Biochemist: The surface this antibody Fv covers combines helices, strands and the loops beside them, with both charged and nonpolar side chains. It belongs to a HigB family toxin of a type II toxin-antitoxin system from Alphaproteobacteria.

The target sequence is: MQIIAKATLRAFWEREPRAETPLVNWYAAVSRANFSGPADVKAMFGTTVDFVGDNRVIFDIGGNKYRLIVHFAYPYRRGLIKFVGTHKEYDKINPETI

The starting binder is: VH: QVQLVQSGAEVKKPGASVKVSCKASGYTFTSYIIHWVRQAPGQGLEWVGWINPNSGRTFYAQKFRGRVTMTRDTSISTAYMELSRLRSDDTAVYYCARESDSSLTWAFHYWGRGTLVTVSS VL: QAVLTQPPSVSGAPGQRVTISCTGSSSSDERRSRVHWYQQLPGTAPKLLIYGNNKRPSGVPDRFSGSKSGTSASLAITGLQAEDEADYYCQSLLRSQKILVFGGGTQLTVL

Predicted structure:
């Protein structure tokens, strides 16, 4: 998958340094993956993901410390990062609209 | 059309192990997660864990970690759940369930008929 | 214990409307998690009745409906029939613990 964009993740872990390793590992795994639909995401991540509207996936990163929301355009093999933050920051946003 | 056929009832003594099977048909076995759910007599439903039949990856509820092992044999489209060091409070009907066709939810669309496991001294 | 709270029992006369509640915690995850409903007739496996809060699988009558507002979900059964006498369970993903949880169940009696 082409993830847009790694710079968004880097900006986050520059202010949250403990997020770097789990996000780098996530980015590497998803960048090499070939998701044709949500079933492939479930197959890789199991119950560590959940699904919301607009082809969005909520990822649990770093043992529930961080949340990552990605809008997947599966036909184009792309993932658009809509949100990355701490659990506290995530509690303040709407996953459906952000 | 989708069917999950489970192995027959089992009677075990405390300390033994049991292995329940779940044979799938009517769909591509490796394309859907299989869940295991148990129900003690007169009690509610309790989720045990899941297996991805394609990769063999598993995830177990904390209560069962160290005692449960989920496996599969893709050549015969069969999932297994093994529970060790059985106690009397493990007496339950054990269901296998396939996840929903809608990959956007964590619902259980198809269920086996259940396997009664009785643990008594 | 159950993370999802259901009433232990409800009852109604034939033709009436009944509702069964399923209440999670007030956390942001519980407010945003989707709820699914199952019917379990005596001596049988559970059957998926409602998924994604309000969607019916093929073959489920439209007299069964689901809704969710915040941490509270509801199953409604209209035109109550004798064959609806069963146990009803709600279920969702508990995102923080990455586990699937059932409510304690509700026994529906048709009077």
């Amino acid at each position: 998958m082409q993830i847009i964009a790694k710079a968004t993740l880097r900006a986050f872990w520059e202010r949250e340094p403990r997020a770097e390793t789990p996000l780098v590992n996530w980015y590497a795994a998803v960048s090499r993956a070939n998701f044709s639909g949500p079933a492939d995401v479930k197959a890789m991540f199991g119950t560590t993901v959940d699904f919301v509207g607009d082809n969005r996936v909520i990822f649990d990163i770093g043992g529930n410390k961080y949340r990552l929301i990605v809008h997947f355009a599966y036909p184009y093999r792309r993932g658009l990062i809509k949100f990355v933050g701490t659990h506290k920051e995530y509690d303040k946003i709407n996953p459906e609209t952000i | 059309q989708v069917q999950l056929v489970q192995s027959g009832a089992e009677v075990k003594k405390p300390g033994a192990s049991v292995k329940v099977s779940c044979k799938a048909s009517g769909y591509t076995f490796t394309s859907y997660i299989i869940h295991w759910v148990r129900q003690a007599p007169g009690q509610g439903l309790e989720w045990v864990g899941w297996i991805n039949p394609n990769s063999g990856r598993t995830f177990y509820a904390q209560k069962f970690r160290g005692r449960v092992t989920m496996t599969r044999d893709t050549s015969i489209s069969t999932a297994y759940m093994e529970l060790s060091r059985l106690r009397s409070d493990d007496t339950a009907v054990y269901y296998c369930a396939r996840e929903s066709d809608s990959s956007l939810t964590w619902a259980f669309h198809y269920w086996g008929r259940g396997t009664l496991v009785t643990v008594s001294s | 214990q159950a993370v999802l709270t259901q009433p232990p029992s409800v009852s109604g006369a034939p033709g009436q409307r009944v509702t069964i509640s399923c209440t999670g915690s007030s956390s942001s995850d519980e407010r945003r998690s989707r709820v699914h409903w199952y019917q379990q007739l005596p001596g049988t496996a559970p059957k998926l009745l409602i998924y994604g809060n309000n969607k019916r699988p093929s073959g489920v009558p439209d007299r069964f409906s689901g809704s969710k507002s915040g941490t509270s979900a509801s199953l409604a059964i209209t035109g109550l029939q004798a064959e609806d006498e069963a146990d009803y369970y709600c279920q969702s993903l508990l995102r923080s613990q990455k586990i699937l949880v059932f409510g304690g169940g509700t026994q529906l009696t048709v009077l």

Structural biologist: Every structure and outcome here is a computed prediction, untested by experiment. Numbering runs sequentially along each chain and follows no antibody scheme. Each variant is compared with the parent, meaning the best design so far.

Biochemist: Would the antibody bind better or worse after light-chain Arg32→Tyr?

Structural biologist: Better, by prediction, so this variant becomes the parent. The arginine hydrogen-bonds to the backbone of target Tyr90 and Ile93 and rests against Pro95. Tyrosine gives up those bonds and lies against both Asn94 and Pro95. Aromatic rings often sit well on proline, which may explain the gain.

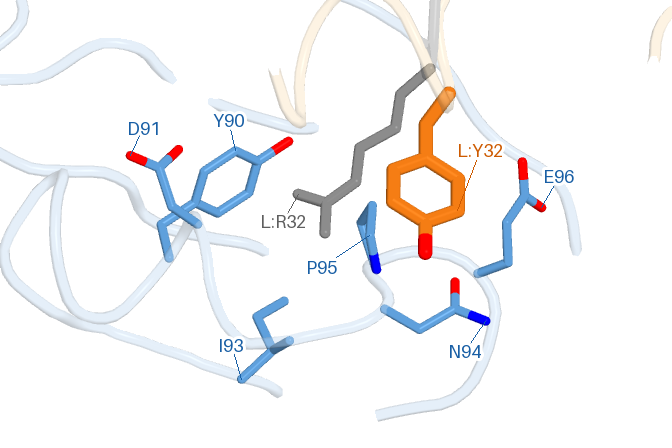
Light-chain Arg32→Tyr is shown with the old side chain gray, the new one orange, and target residues including Tyr90, Asn94 and Pro95 blue. Throughout, dashed lines are the polar contacts of just the one model drawn; the text goes by what most predictions agree on, which may be fewer bonds.

Biochemist: What would you anticipate from heavy-chain Trp50→Tyr?

Structural biologist: A decline in predicted binding. This CDR-H2 tryptophan covers target Gly46 and Thr47 and hydrogen-bonds to Thr47. Tyrosine keeps only the packing against Thr47, and heavy-chain Asn52 loses its bond to the backbone of target Ala43. The smaller ring seems to fit this loop less completely.

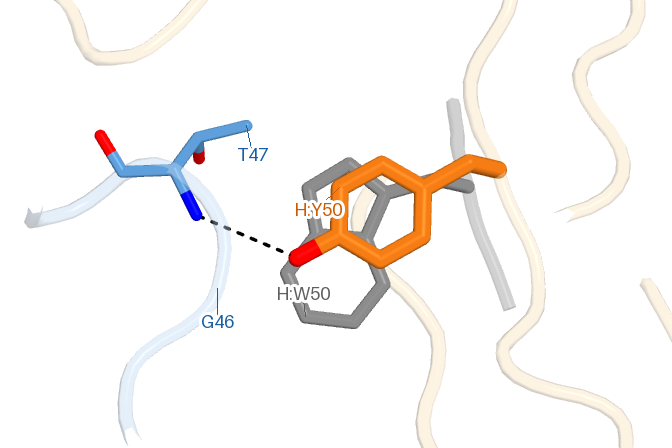
Heavy-chain Trp50→Tyr is shown with target Gly46 and Thr47.

Biochemist: Evaluate heavy-chain Trp106→Ile: better binder, worse binder, or equivalent?

Structural biologist: A far worse binder, as modelled. From CDR-H3, the tryptophan lies against target Lys42, Gly46 and Thr47 and hydrogen-bonds to the Val49 backbone. With isoleucine, the antibody cannot be placed reliably. Presumably it misses the broad ring, its NH donor, or both.

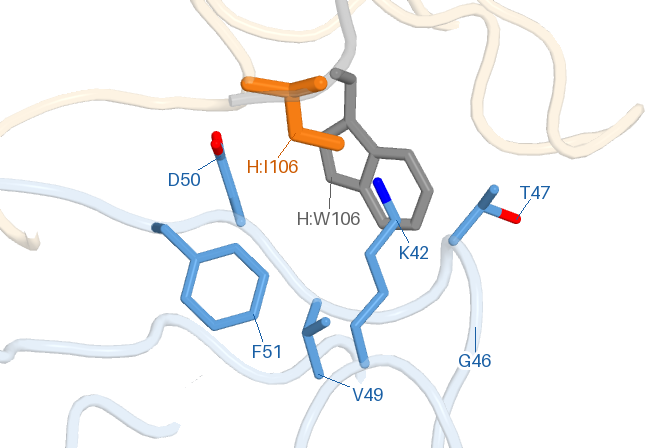
Heavy-chain Trp106→Ile appears with target Lys42, Gly46, Thr47 and Val49.

Biochemist: Does heavy-chain Phe59→Leu strengthen or weaken the complex?

Structural biologist: It is predicted to do neither, so the parent stays. Either side chain only grazes target Thr47 from CDR-H2, which may be why the ring is dispensable. Heavy-chain Leu104 also loses contact with target Pro38, at no evident cost.

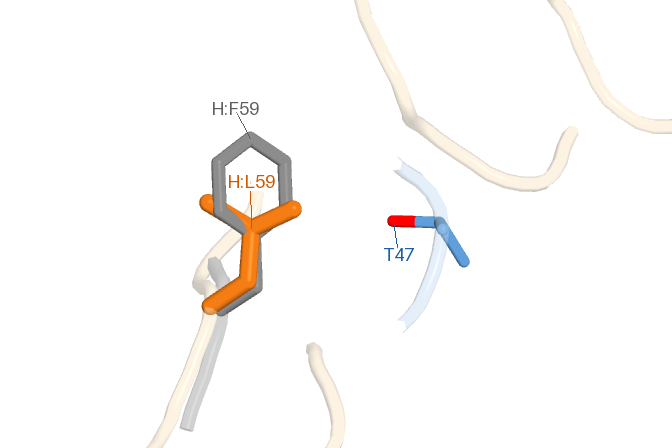
Heavy-chain Phe59→Leu is drawn beside target Thr47.

Biochemist: Where does light-chain Arg34→Tyr belong: stronger binder, weaker binder, or no change?

Structural biologist: Weaker binder, the prediction says. A salt bridge from CDR-L1 to target Glu96 gives way to a hydrogen bond with the Gly53 backbone. Light-chain Ser33 gains a bond to target Asp50, but light-chain Asp29 loses its salt bridge to target Arg67, and light-chain Tyr32 leaves target Asn94 and Pro95. The new bonds apparently cannot offset those losses.

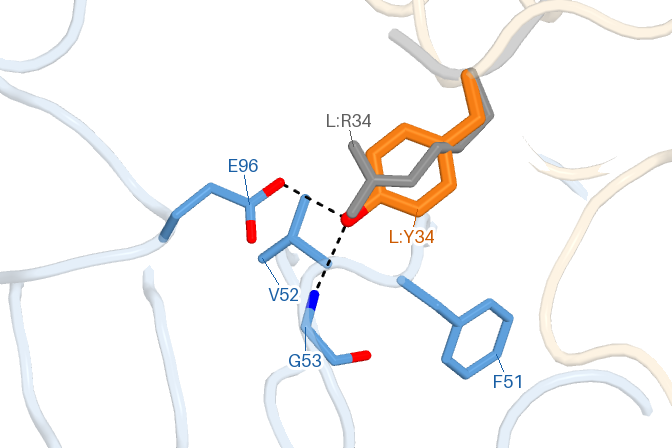
Light-chain Arg34→Tyr is shown with target Val52, Gly53 and Glu96.

Biochemist: Would binding be better or worse after heavy-chain Trp50→Arg?

Structural biologist: Far worse, in the prediction. No dependable binding geometry emerges, so I cannot describe new contacts. A flexible, charged side chain is probably a poor substitute for the flat ring over target Gly46 and Thr47. Tyrosine's milder decline fits that reading.

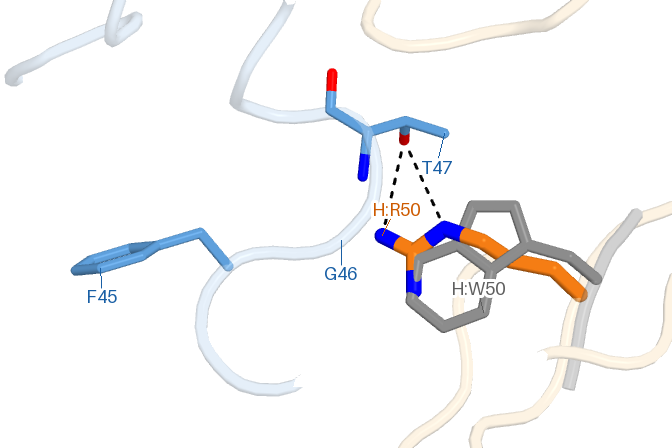
Heavy-chain Trp50→Arg appears with target Phe45, Gly46 and Thr47.

Biochemist: What outcome would you expect from light-chain Lys98→His?

Structural biologist: A predicted improvement, and it is carried forward. Both CDR-L3 residues touch target Thr47, Thr48 and Asp60 and bond to Thr47 through their own backbone. The salt bridge to Asp60 becomes a hydrogen bond. Perhaps the compact ring keeps a polar partner for the carboxylate while sacrificing less flexibility on binding.

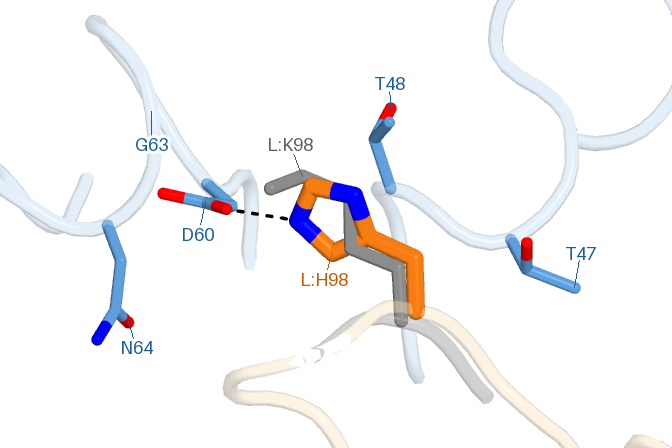
Light-chain Lys98→His is drawn with target Thr47, Thr48 and Asp60.

Biochemist: Is the variant with heavy-chain Trp106→Asp better, worse, or equivalent?

Structural biologist: A much worse binder, as computed. Tryptophan spans target Lys42, Gly46 and Thr47, whereas aspartate yields no trustworthy arrangement of the complex. One might expect it to pair with Lys42, but alongside the isoleucine result, this suggests that neither charge nor simple hydrophobicity replaces the indole.

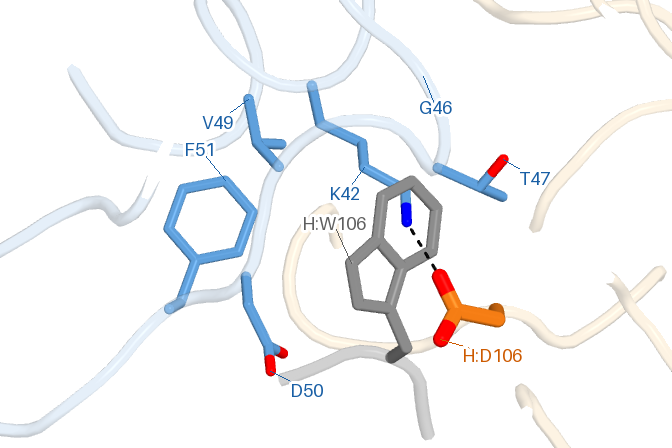
Heavy-chain Trp106→Asp is shown with target Lys42, Gly46, Thr47 and Val49.

Biochemist: Is the complex strengthened or weakened by heavy-chain Tyr32→Trp?

Structural biologist: Neither, by prediction, so tyrosine stays. In the parent, this CDR-H1 residue has no consistent target contact, while tryptophan reaches target Ala39. Heavy-chain Glu99 gains packing against target Lys42, but light-chain Arg95 comes near target Arg67. Repulsion between those arginines may cancel the gains.

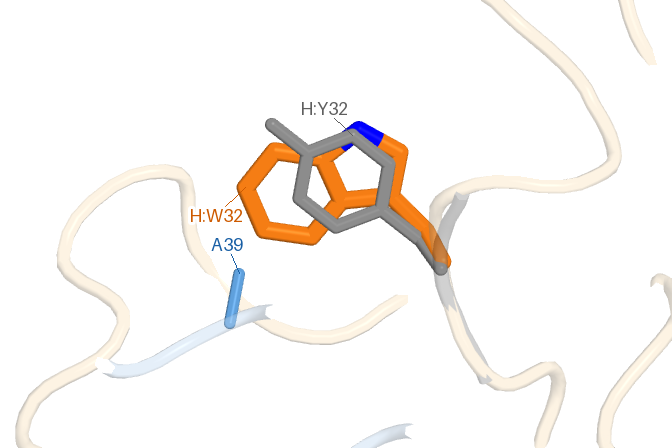
Heavy-chain Tyr32→Trp appears beside target Ala39.

Biochemist: How would you class heavy-chain Leu104→Pro: stronger, weaker, or no change?

Structural biologist: Stronger in the modelled complex, making it the new parent. Leucine touches target Pro38, and proline touches both Pro38 and Phe51. Heavy-chain Tyr32 also settles against target Ala39, and heavy-chain Glu99 against target Lys42. Proline restricts the backbone, so it may hold CDR-H3 in a shape that suits this nonpolar patch.

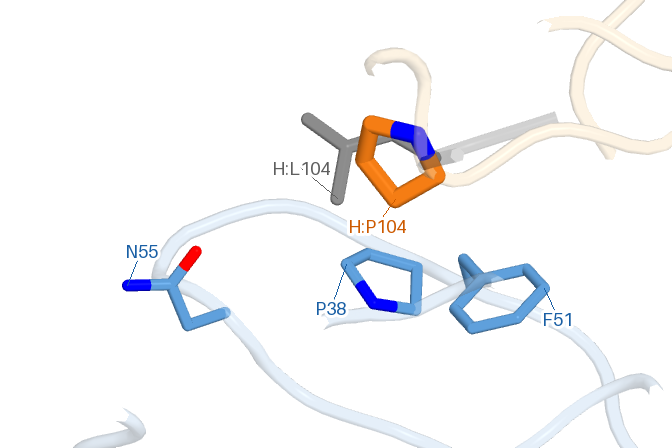
Heavy-chain Leu104→Pro is drawn with target Pro38, Phe51 and Asn55.

Biochemist: Would the antibody bind better or worse with heavy-chain Glu99→Asp?

Structural biologist: Neither; predicted binding is similar, and glutamate stays. Both acids lie against target Lys42 and form a salt bridge with it, and the variant adds a hydrogen bond from heavy-chain Ser100 to that lysine. The pairing seems to tolerate a shorter side chain.

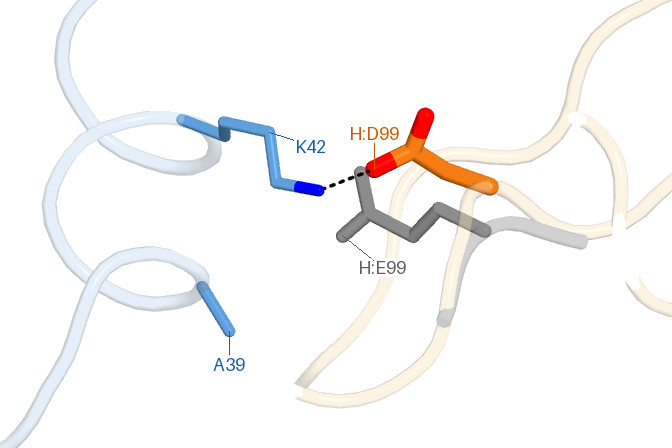
Heavy-chain Glu99→Asp is shown with target Ala39 and Lys42.

Biochemist: What do you anticipate for heavy-chain Ser100→Thr?

Structural biologist: Essentially no change in computed binding, so the parent stands. Serine and threonine both merely brush target Lys42, and the added methyl group appears to find nothing useful to do.

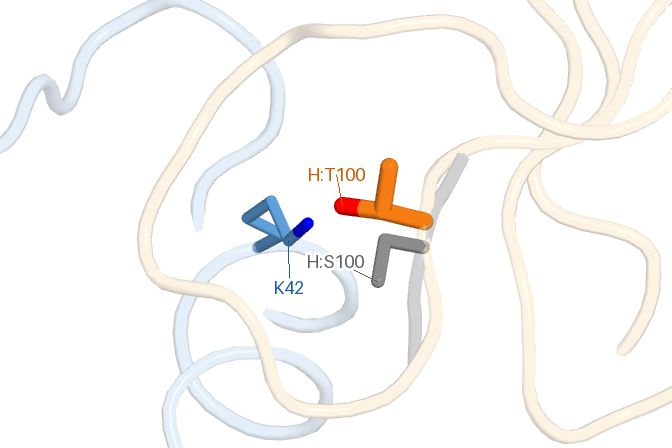
Heavy-chain Ser100→Thr appears beside target Lys42.

Biochemist: How do you rate light-chain Asp29→Met: better, worse, or equivalent?

Structural biologist: Equivalent, as predicted, and it is not kept. Aspartate forms a salt bridge with target Arg67, while methionine finds no lasting partner. Neighbouring light-chain Glu30 takes over the bridge, which plausibly compensates, even though light-chain Arg95 now brings its positive charge near that same target arginine.

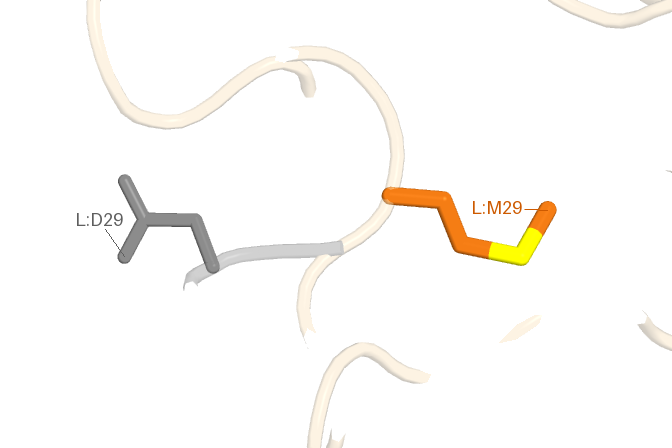
Light-chain Asp29→Met is shown with the old binder laid onto the new pose.

Biochemist: Does light-chain Leu93→Tyr strengthen or weaken the complex?

Structural biologist: It weakens the predicted complex greatly. Leucine sits against target Thr47 and Asp50; tyrosine keeps both contacts and adds a hydrogen bond to the Thr47 backbone. Heavy-chain Ile33 gains contact with target Lys42, and light-chain Ser28 bonds to target Asp91. However, light-chain Arg95 now touches target Ile58, losing its packing against target Asp50 and its bond to Tyr90. The larger ring may disturb CDR-L3, though the contacts alone don't explain so large a drop.

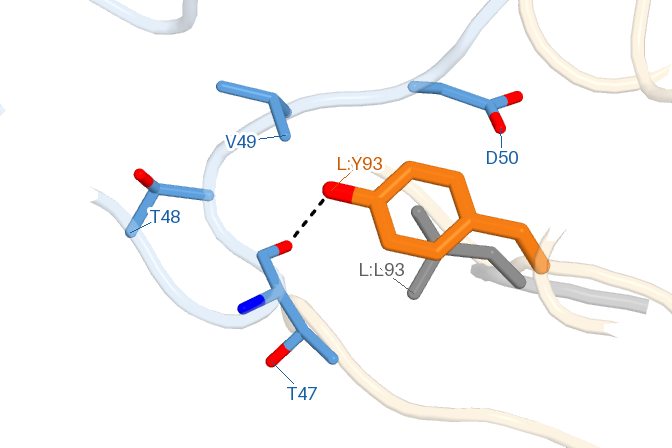
Light-chain Leu93→Tyr is drawn with target Thr47, Thr48, Val49 and Asp50.

Biochemist: Sort light-chain His98→Arg: stronger binder, weaker binder, or no change?

Structural biologist: Weaker binder, by prediction, so histidine remains. Arginine keeps the backbone bond to target Thr47 and the contacts with Thr47 and Thr48. At target Asp60, it trades histidine's hydrogen bond and packing for a salt bridge. Lysine also makes that bridge and also trails histidine, so fit seems to matter more here than charge.

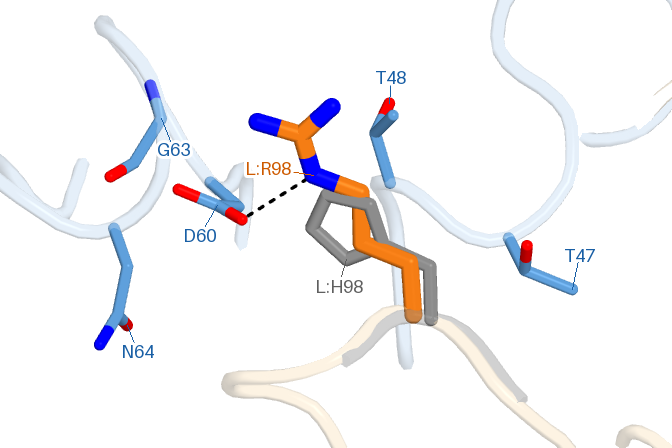
Light-chain His98→Arg appears with target Thr47, Thr48 and Asp60.

Biochemist: Which design comes out best overall?

Structural biologist: The one with light-chain Arg32→Tyr + light-chain Lys98→His + heavy-chain Leu104→Pro. It is predicted to bind far better than the starting antibody, and its interface is modelled with confidence.

Its sequence is: VH: QVQLVQSGAEVKKPGASVKVSCKASGYTFTSYIIHWVRQAPGQGLEWVGWINPNSGRTFYAQKFRGRVTMTRDTSISTAYMELSRLRSDDTAVYYCARESDSSPTWAFHYWGRGTLVTVSS VL: QAVLTQPPSVSGAPGQRVTISCTGSSSSDERYSRVHWYQQLPGTAPKLLIYGNNKRPSGVPDRFSGSKSGTSASLAITGLQAEDEADYYCQSLLRSQHILVFGGGTQLTVL

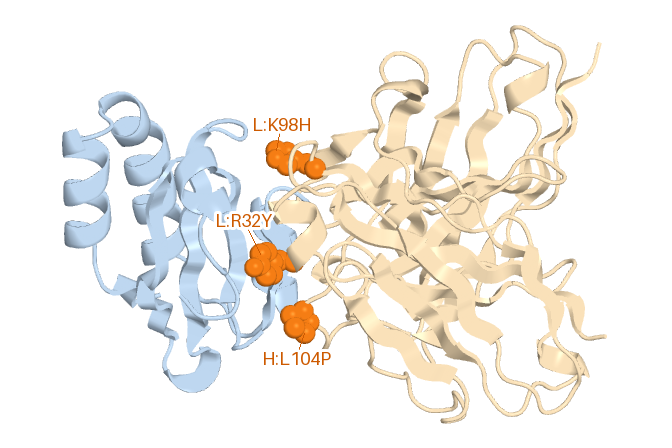
The whole final complex is shown with the target pale blue, the binder pale orange, and side chains that differ from the start as orange spheres.

Biochemist: So what does this target want from a binder?

Structural biologist: The predictions favor a close fit around the target's Gly46 and Thr47 loop. That means tryptophan at heavy-chain positions 50 and 106, each offering a broad ring and a hydrogen bond, leucine at light-chain 93, and a compact polar histidine at light-chain 98, facing target Asp60. Farther out, they favor proline at heavy-chain 104 against target Pro38 and Phe51, and tyrosine at light-chain 32 against target Asn94, Pro95 and Glu96.

Among the charge pairs, they favor keeping light-chain Arg34 opposite target Glu96. Either acid at heavy-chain 99 serves target Lys42, and target Arg67 can pair with light-chain Asp29 or Glu30. Light-chain Arg95 bridges to target Asp50, though no substitution tests it directly.

The changes to avoid, on these predictions, are smaller or charged replacements for the two tryptophans, tyrosine at light-chain 34 or 93, and long basic side chains at light-chain 98. The substitutions at the fringe, at heavy-chain 32, 59 and 100, make little difference, and a new hydrogen bond or salt bridge does not by itself promise better predicted binding.